The target was a DUF6950 family protein from Klebsiella variicola, and the starting binder was a 114-residue nanobody (VHH).

Target sequence: MNNIYKIAEDVLSKPFIQGENDCNILALRVLDEVAGTEWVKVAKYKTLKAGYKQLKSLGYTYTIDIIKEYADEVTHTIDGDIWVDNEDNHTLALVMSDRLVRVNSEHDGFTLSHKNNKGTYYRIRK

Starting design: DVQLQESGGGLVQAGGSLRLSCAASGSVDSFLLMGWWRQAPGKEREFVARINIINVRSLADSVKGRFTISIDSAENTLALQMNRLKPEDTAVYYCFALRRRSYWGQGTQVTVSS

A model of the two together, with the target as the first chain:
Amino acid sequence: MNNIYKIAEDVLSKPFIQGENDCNILALRVLDEVAGTEWVKVAKYKTLKAGYKQLKSLGYTYTIDIIKEYADEVTHTIDGDIWVDNEDNHTLALVMSDRLVRVNSEHDGFTLSHKNNKGTYYRIRK
Amino acid sequence: DVQLQESGGGLVQAGGSLRLSCAASGSVDSFLLMGWWRQAPGKEREFVARINIINVRSLADSVKGRFTISIDSAENTLALQMNRLKPEDTAVYYCFALRRRSYWGQGTQVTVSS
Repeated sequence: MNNIYKIAEDVLSKPFIQGENDCNILALRVLDEVAGTEWVKVAKYKTLKAGYKQLKSLGYTYTIDIIKEYADEVTHTIDGDIWVDNEDNHTLALVMSDRLVRVNSEHDGFTLSHKNNKGTYYRIRK
Repeated sequence: DVQLQESGGGLVQAGGSLRLSCAASGSVDSFLLMGWWRQAPGKEREFVARINIINVRSLADSVKGRFTISIDSAENTLALQMNRLKPEDTAVYYCFALRRRSYWGQGTQVTVSS
């Protein structure tokens, strides 16, 4: 059973909602699935600003800083890899079917887009 | 209902060492994070060191190379080994643990005299 595919389907089927269906929650869901952690249960916020404050209180700057503790940087991607924008480390996406599941240009949902070289790819270990 | 109790603080000369311990009422291997924060008089509390559930360690830049964080599963404690202490390390040191929520110890005073 491909639980990463189920995560991608779920995220794509829902609107963007801070603290419920945003790129941080997407990345943490994938982390929990691959590494067997419970990070999503800790990420209880209703605004992105509150989420960033929570990160700081735990000694992190970005959600990707949590992911990187469980992951290795990769150049050849597979489903489940996490992409981060090099210029805005708050912007995260999931690699699925050689595409990126990421927030759309209207910022009201998620879409599939092409992979690119404007970010860095990480593979969660399990 | 997790309780954390720090020990090992005290007065030490600059260049000296101290080892802080934090006893936990729950298993130290079960927390998503454990770590140490410190607060100097008149300053905000700041991150010192953390260790995650898979033993990945992170330290603040100001203490890298001098401090070491570890878990002692046999004693069920979190430790902070502090070497080459400086007067600017003077602070109250707090043990921290994260499961579904955050837990804090009461703090232990570390004073580094010149």

All structures and effects on binding described here are a prediction model's best guesses, not measurements. Residues are numbered sequentially along each chain, not by an antibody scheme, and mutations always refer to the binder.

The starting design covered a hydrophobic patch on the target. In CDR1, Leu32 lay against target Trp39 and Val42, and Leu33 against target Trp39, Leu58 and Tyr60. From CDR3, Leu98 met target Trp39, Val42 and Leu58, Phe96 touched target Leu58, and Arg100 sat near the like charge of target Lys41. Framework residues Trp37 and Phe47 rested on target Leu58 and Gly59, respectively.

CDR2 supplied the polar contacts. Arg50 formed a salt bridge with target Glu69, hydrogen bonded to the backbone of target Gly59, and both leaned on and hydrogen bonded to target Tyr60. Binder Asn52 hydrogen bonded to the same glutamate, binder Val56 packed against it, and binder Ile54 met target Tyr70.

## Asn52Thr

Asn52Thr ranked far lower than the starting design. The asparagine had hydrogen bonded to target Glu69, and with threonine the binder could not be placed reliably. The shorter, branched side chain may have been unable to reach the carboxylate.

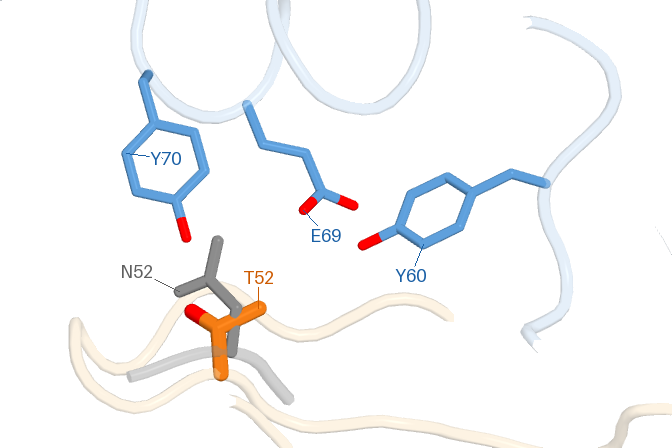
Asn52Thr, with the old side chain in gray, the new one in orange, and target Tyr60, Glu69 and Tyr70 in blue. These views use one predicted model apiece and draw its polar contacts as dashes; the text follows the consensus of the predictions, so the two can differ.

## Leu33Phe

Leu33Phe was expected to hurt binding and was not kept. Phenylalanine touched target Trp39, Leu58 and Tyr60 just as leucine had, so the contacts did not explain the decline. The rigid ring possibly fitted less comfortably among them.

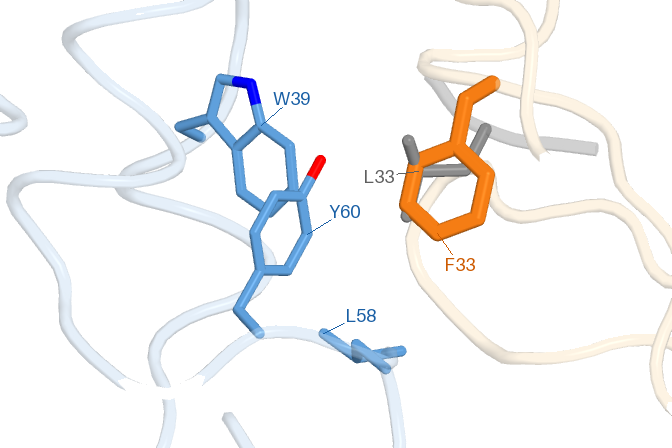
Leu33Phe beside target Trp39, Leu58 and Tyr60.

## Arg99Gln

With Arg99Gln, the design ranked about level with the start, which remained the best design so far. Both side chains only grazed target Val42, suggesting that the positive charge at this CDR3 position mattered little.

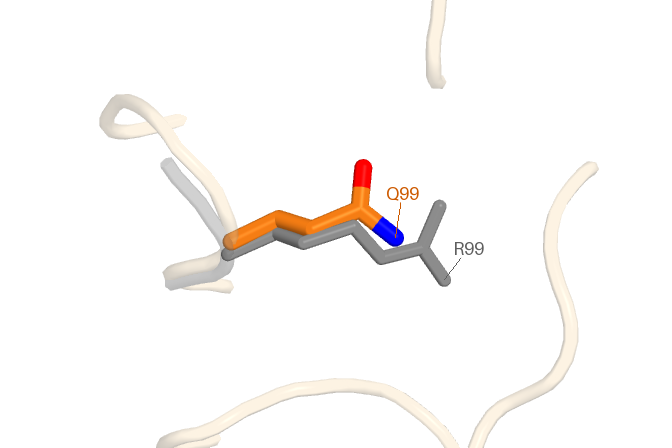
Arg99Gln, with no target residue near enough to be drawn.

## Leu32Gly

The modelled interface deteriorated sharply with Leu32Gly. Leucine had covered target Trp39 and Val42, whereas the glycine design had no dependable binding pose. Removing the side chain probably cost hydrophobic packing and may also have loosened CDR1.

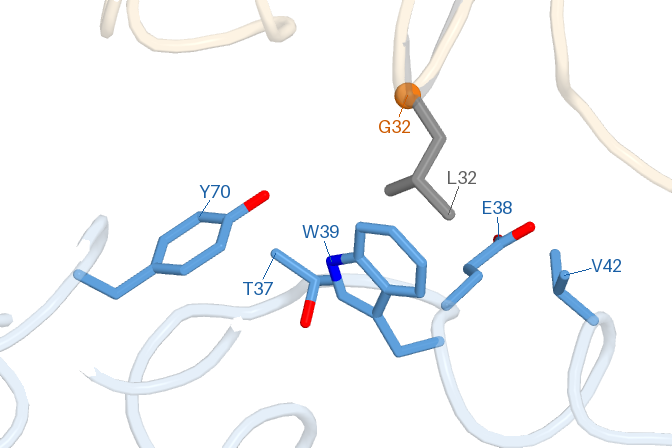
Leu32Gly laid onto the earlier pose, near target Trp39, Val42 and Tyr70.

## Leu33Val

Leu33Val gave what was expected to be a weaker binder than the start. Valine still reached target Trp39 but lost target Leu58 and Tyr60. Taken with the phenylalanine result, this suggested that leucine's intermediate size suited the site.

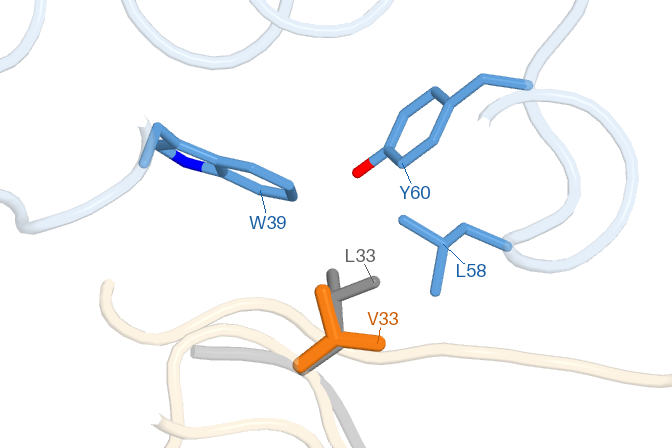
Leu33Val with target Trp39, Leu58 and Tyr60.

## Asn52Leu

Asn52Leu was expected to hurt badly, and the model found no convincing placement for it. Leucine is close to asparagine in size but cannot hydrogen bond to target Glu69. Both replacements at this position thus pointed to a need for a well-placed amide.

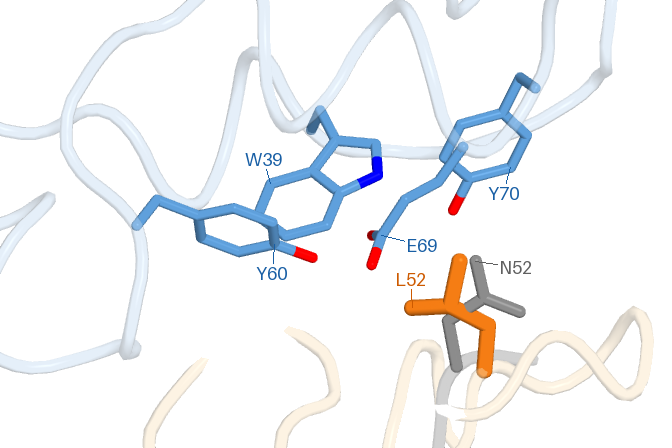
Asn52Leu near target Trp39, Tyr60, Glu69 and Tyr70.

## Ile54Leu

The Ile54Leu design ranked far below the start. Leucine lay against target Tyr70, as isoleucine had, so the contacts left this large drop unexplained. Isoleucine's branch next to the backbone may have helped shape CDR2.

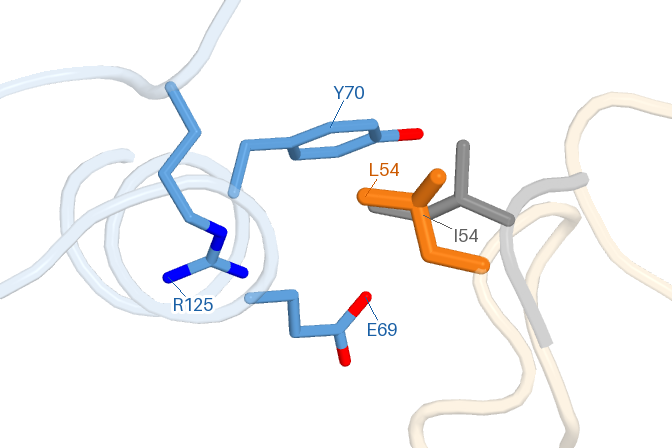
Ile54Leu beside target Glu69, Tyr70 and Arg125.

## Leu98Arg

With Leu98Arg, the nanobody was expected to be a much weaker binder, and its position on the target became uncertain. Leucine had nestled among target Trp39, Val42 and Leu58, a nonpolar group that probably could not accommodate a long, charged side chain.

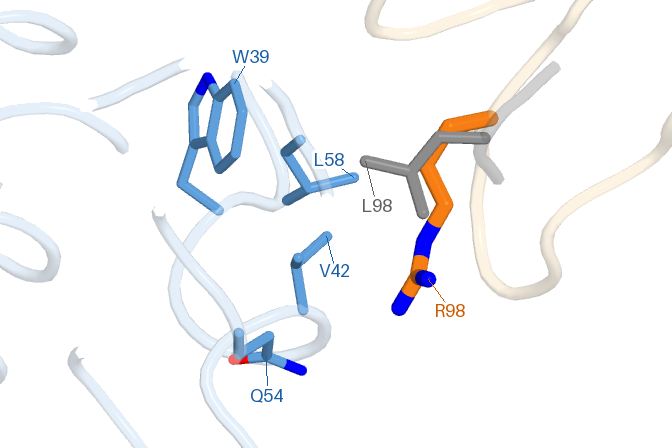
Leu98Arg with target Trp39, Val42, Gln54 and Leu58.

## Leu32Phe

Leu32Phe made the modelled interface deteriorate severely, leaving the start as the best design so far. Leucine's packing on target Trp39 and Val42 gave way to an unreliable pose. Hydrophobicity alone was apparently not enough, and the ring may have been too bulky.

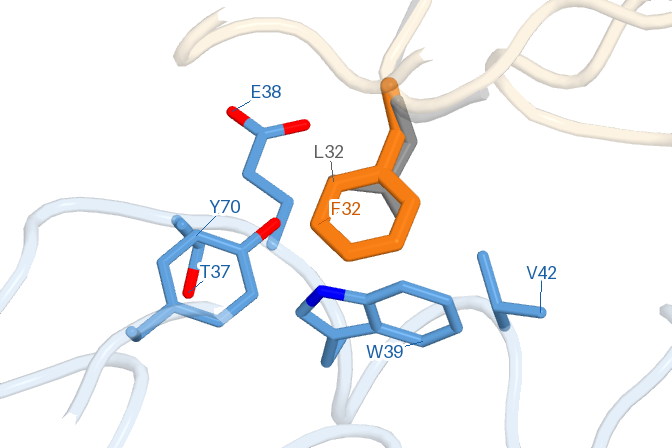
Leu32Phe overlaid on the earlier pose, near target Trp39, Val42 and Tyr70.

## Ser102Leu

Ser102Leu improved the modelled interface and was carried forward in the best design so far. Serine had made no lasting contact, while leucine reached from CDR3 to target Leu58, plausibly covering more of the hydrophobic patch.

The surrounding packing also changed. Binder Trp37 moved from target Leu58 to Ser57, binder Phe96 eased away from target Leu58, and binder Leu33 lost target Trp39.

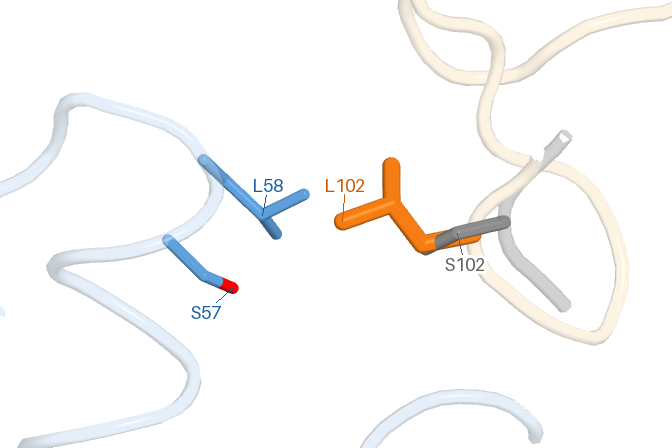
Ser102Leu beside target Ser57 and Leu58.

## Asp29Asn + Arg99Asp + Arg100Gly

Asp29Asn + Arg99Asp + Arg100Gly ranked lower than the Ser102Leu design. Position 29 had no stable contact before or after. Asp99 brushed target Lys41 instead of Val42, and Gly100 only skimmed both. Removing the like charge near target Lys41 might have seemed useful, so these contacts did not account for the decline, and no single mutation could be blamed.

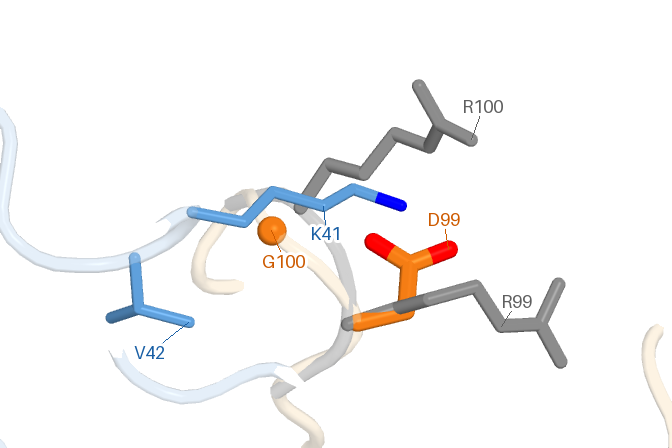
Arg99Asp + Arg100Gly near target Lys41 and Val42.

## Arg50Leu + Ile54Val + Val56Tyr

Arg50Leu + Ile54Val + Val56Tyr was expected to hurt greatly, and no trustworthy pose emerged. Leucine could not reproduce arginine's polar bonds to target Gly59, Tyr60 and Glu69. However, the side chain facing target Tyr70 also shrank and the valine against target Glu69 became a large ring, so the causes could not be separated.

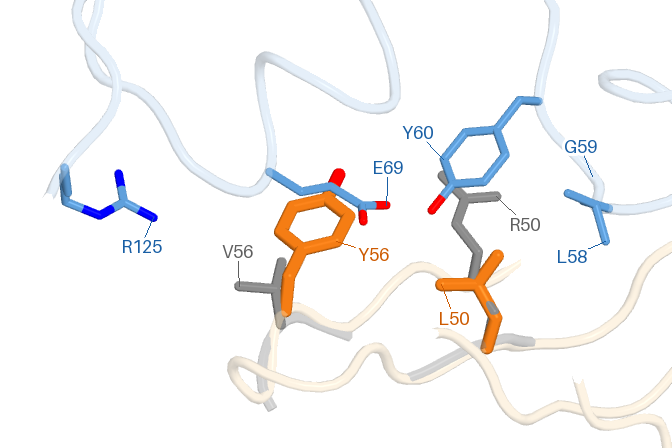
Arg50Leu + Val56Tyr laid onto the earlier pose, with target Gly59, Tyr60, Glu69 and Arg125.

## Arg50Pro

Arg50Pro ranked far lower than the best design so far and left the binding pose in doubt. Proline offers neither the salt bridge to target Glu69 nor the hydrogen bonds to target Gly59 and Tyr60. It may also have distorted the binder's backbone.

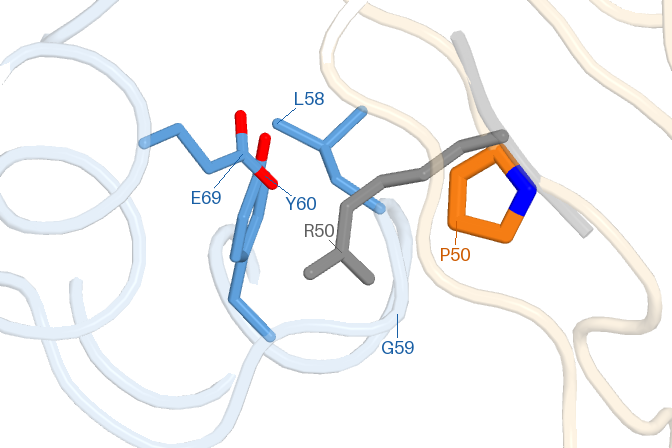
Arg50Pro placed on the earlier pose, with target Leu58, Gly59, Tyr60 and Glu69.

## Leu32Thr + Ile54Val + Leu98Met

Leu32Thr + Ile54Val + Leu98Met was expected neither to help nor to hurt appreciably, and was not adopted. The binder shifted on the target. Thr32 left target Trp39 and Val42 to touch and hydrogen bond with target Tyr70, Val54 had no consistent partner, and Met98 retained only target Trp39.

Elsewhere, binder Leu33 traded target Leu58 for Trp39, binder Trp37 regained target Leu58, and binder Glu44 formed a salt bridge with target Lys53. Binder Val56 left target Glu69, and binder Arg100 drew away from target Lys41. Gains and losses seemed to balance.

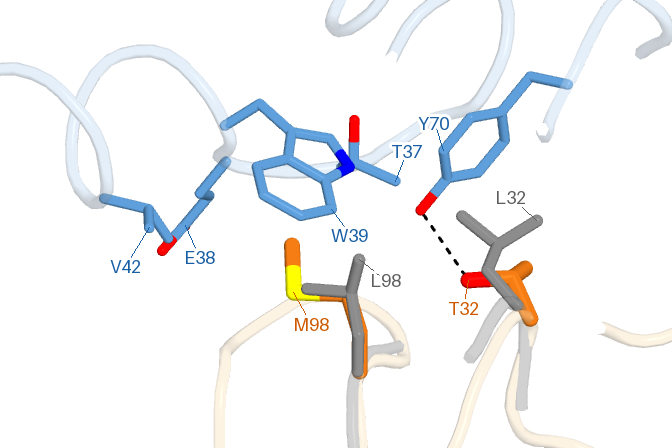
Leu32Thr + Leu98Met with the old binder laid onto the new pose, near target Trp39, Val42 and Tyr70.

## Arg50Gln

The Arg50Gln design was expected to be a far weaker binder than the Ser102Leu design, and could not be positioned with confidence. Glutamine can donate hydrogen bonds but is shorter and uncharged, which suggested that linking target Gly59, Tyr60 and Glu69 took more than polarity.

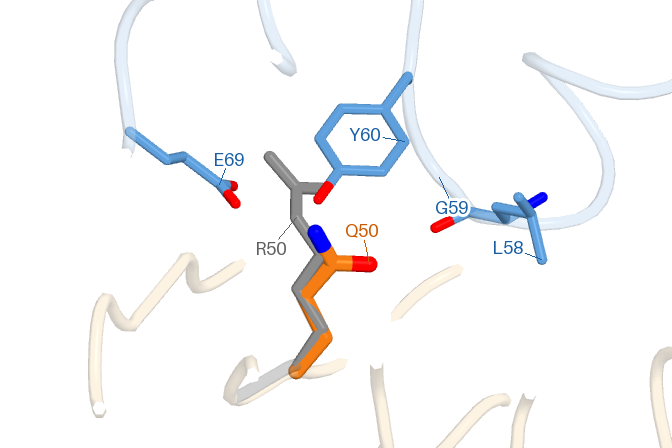
Arg50Gln overlaid on the earlier pose, beside target Leu58, Gly59, Tyr60 and Glu69.

## Arg50Leu + Leu98Phe + Arg99Gln

With Arg50Leu + Leu98Phe + Arg99Gln, the modelled interface deteriorated greatly and no pose was convincing. Arg99Gln alone had been neutral, so the loss of binder Arg50's polar network was a likelier cause. The effect of a ring where leucine had met target Trp39, Val42 and Leu58 remained unknown.

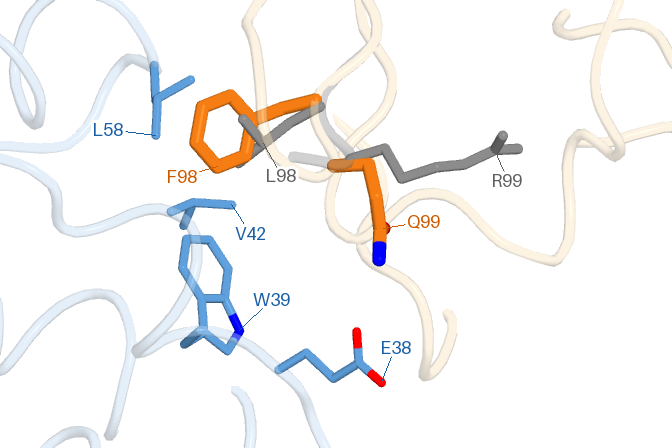
Leu98Phe + Arg99Gln laid onto the earlier pose, with target Glu38, Trp39, Val42 and Leu58.

## Ile53Glu

Ile53Glu was expected to help, and it joined Ser102Leu in the best design so far. Isoleucine had scarcely reached target Tyr70, whereas glutamate lay against it and formed a hydrogen bond. A carboxylate is a good acceptor for a tyrosine hydroxyl, which probably explained the gain.

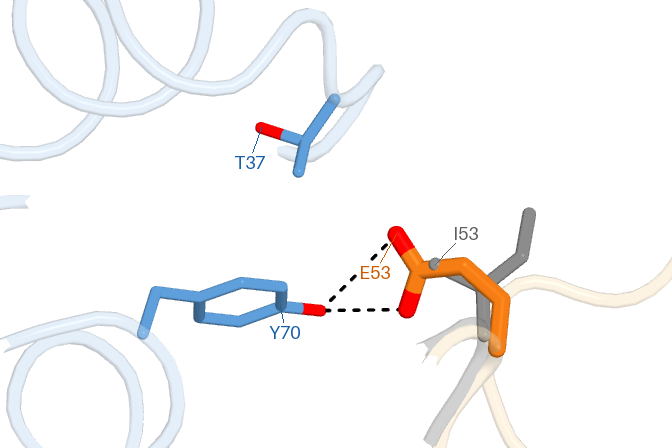
Ile53Glu beside target Thr37 and Tyr70.

## Arg57Pro + Ser58Gly + Phe96Gln

Arg57Pro + Ser58Gly + Phe96Gln ranked higher than the best design so far, and all three mutations were kept. Binder positions 57 and 58 made no sustained target contact before or after. Phe96 had by now only grazed target Leu58, while Gln96 hydrogen bonded to the backbone of target Ser57. Binder Trp37 gave up its own hydrogen bond to that backbone and settled against target Leu58 again.

The glutamine offered the most visible explanation, but it was never tested alone, and proline and glycine might have contributed by reshaping CDR2.

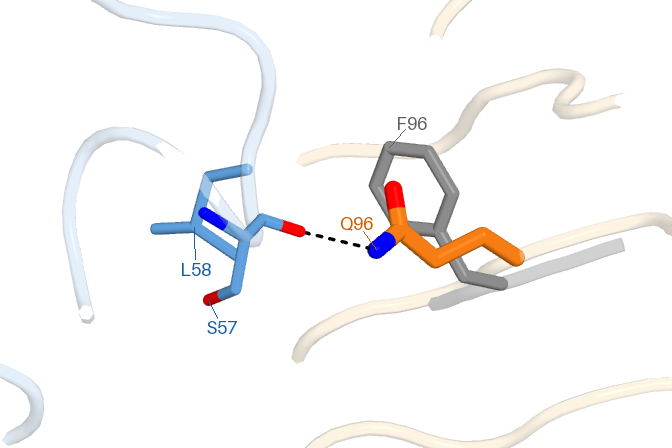
Phe96Gln next to target Ser57 and Leu58.

## Arg50Ser

Arg50Ser was expected to give a much weaker binder and was discarded. The short serine kept none of arginine's contacts with target Gly59, Tyr60 and Glu69. Binder Leu33 also lost target Leu58, hinting that arginine had steadied the neighboring packing.

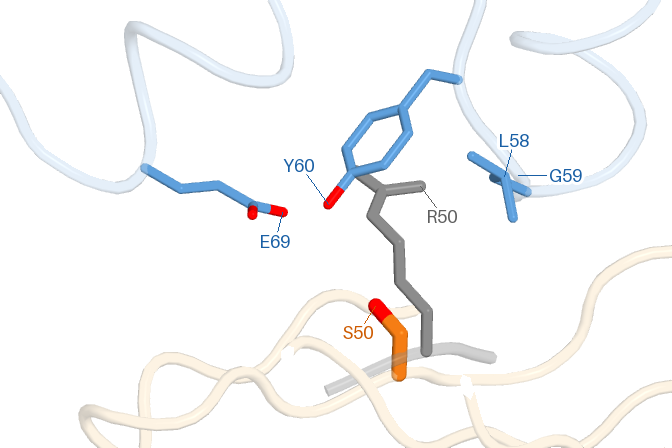
Arg50Ser with target Leu58, Gly59, Tyr60 and Glu69.

## The final design and what the target favors

The best design overall carried Ile53Glu + Arg57Pro + Ser58Gly + Phe96Gln + Ser102Leu. It ranked far higher than the start, and its interface was predicted with confidence.

Final design: DVQLQESGGGLVQAGGSLRLSCAASGSVDSFLLMGWWRQAPGKEREFVARINEINVPGLADSVKGRFTISIDSAENTLALQMNRLKPEDTAVYYCQALRRRLYWGQGTQVTVSS

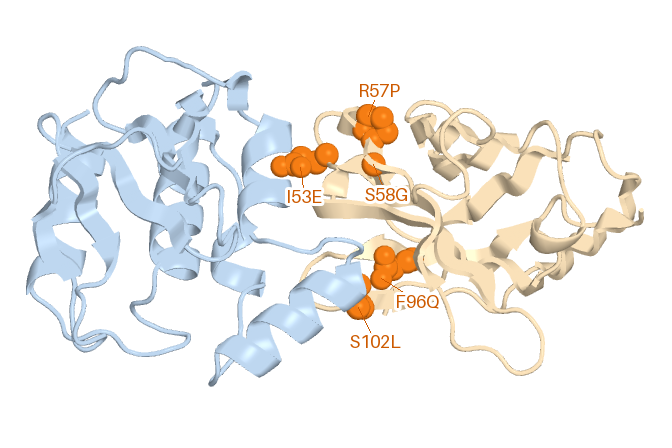
The final complex, with the target in pale blue, the binder in pale orange, and side chains that differ from the start as orange spheres.

The predictions favored medium-sized aliphatic side chains over target Trp39, Val42 and Leu58, namely leucines at binder positions 32, 33, 98 and 102, with framework Trp37 and Phe47 alongside. Next to this patch they favored a precise polar network, with binder Arg50 linking target Gly59, Tyr60 and Glu69, and binder Asn52 also bonding to that glutamate. Target Tyr70 was best served by isoleucine at binder position 54 and a hydrogen-bonding glutamate at 53. Glutamine at 96, facing the backbone of target Ser57, was favored in combination with binder Pro57 and Gly58.

The predictions argued against replacing binder Arg50 or Asn52, and against glycine or phenylalanine at 32, valine or phenylalanine at 33, leucine at 54 and arginine at 98. Threonine at 32, valine at 54 and methionine at 98 were tolerated together in a shifted pose, without benefit. The predicted gains came from keeping the central residues and giving little-used positions around them a chemically matched contact.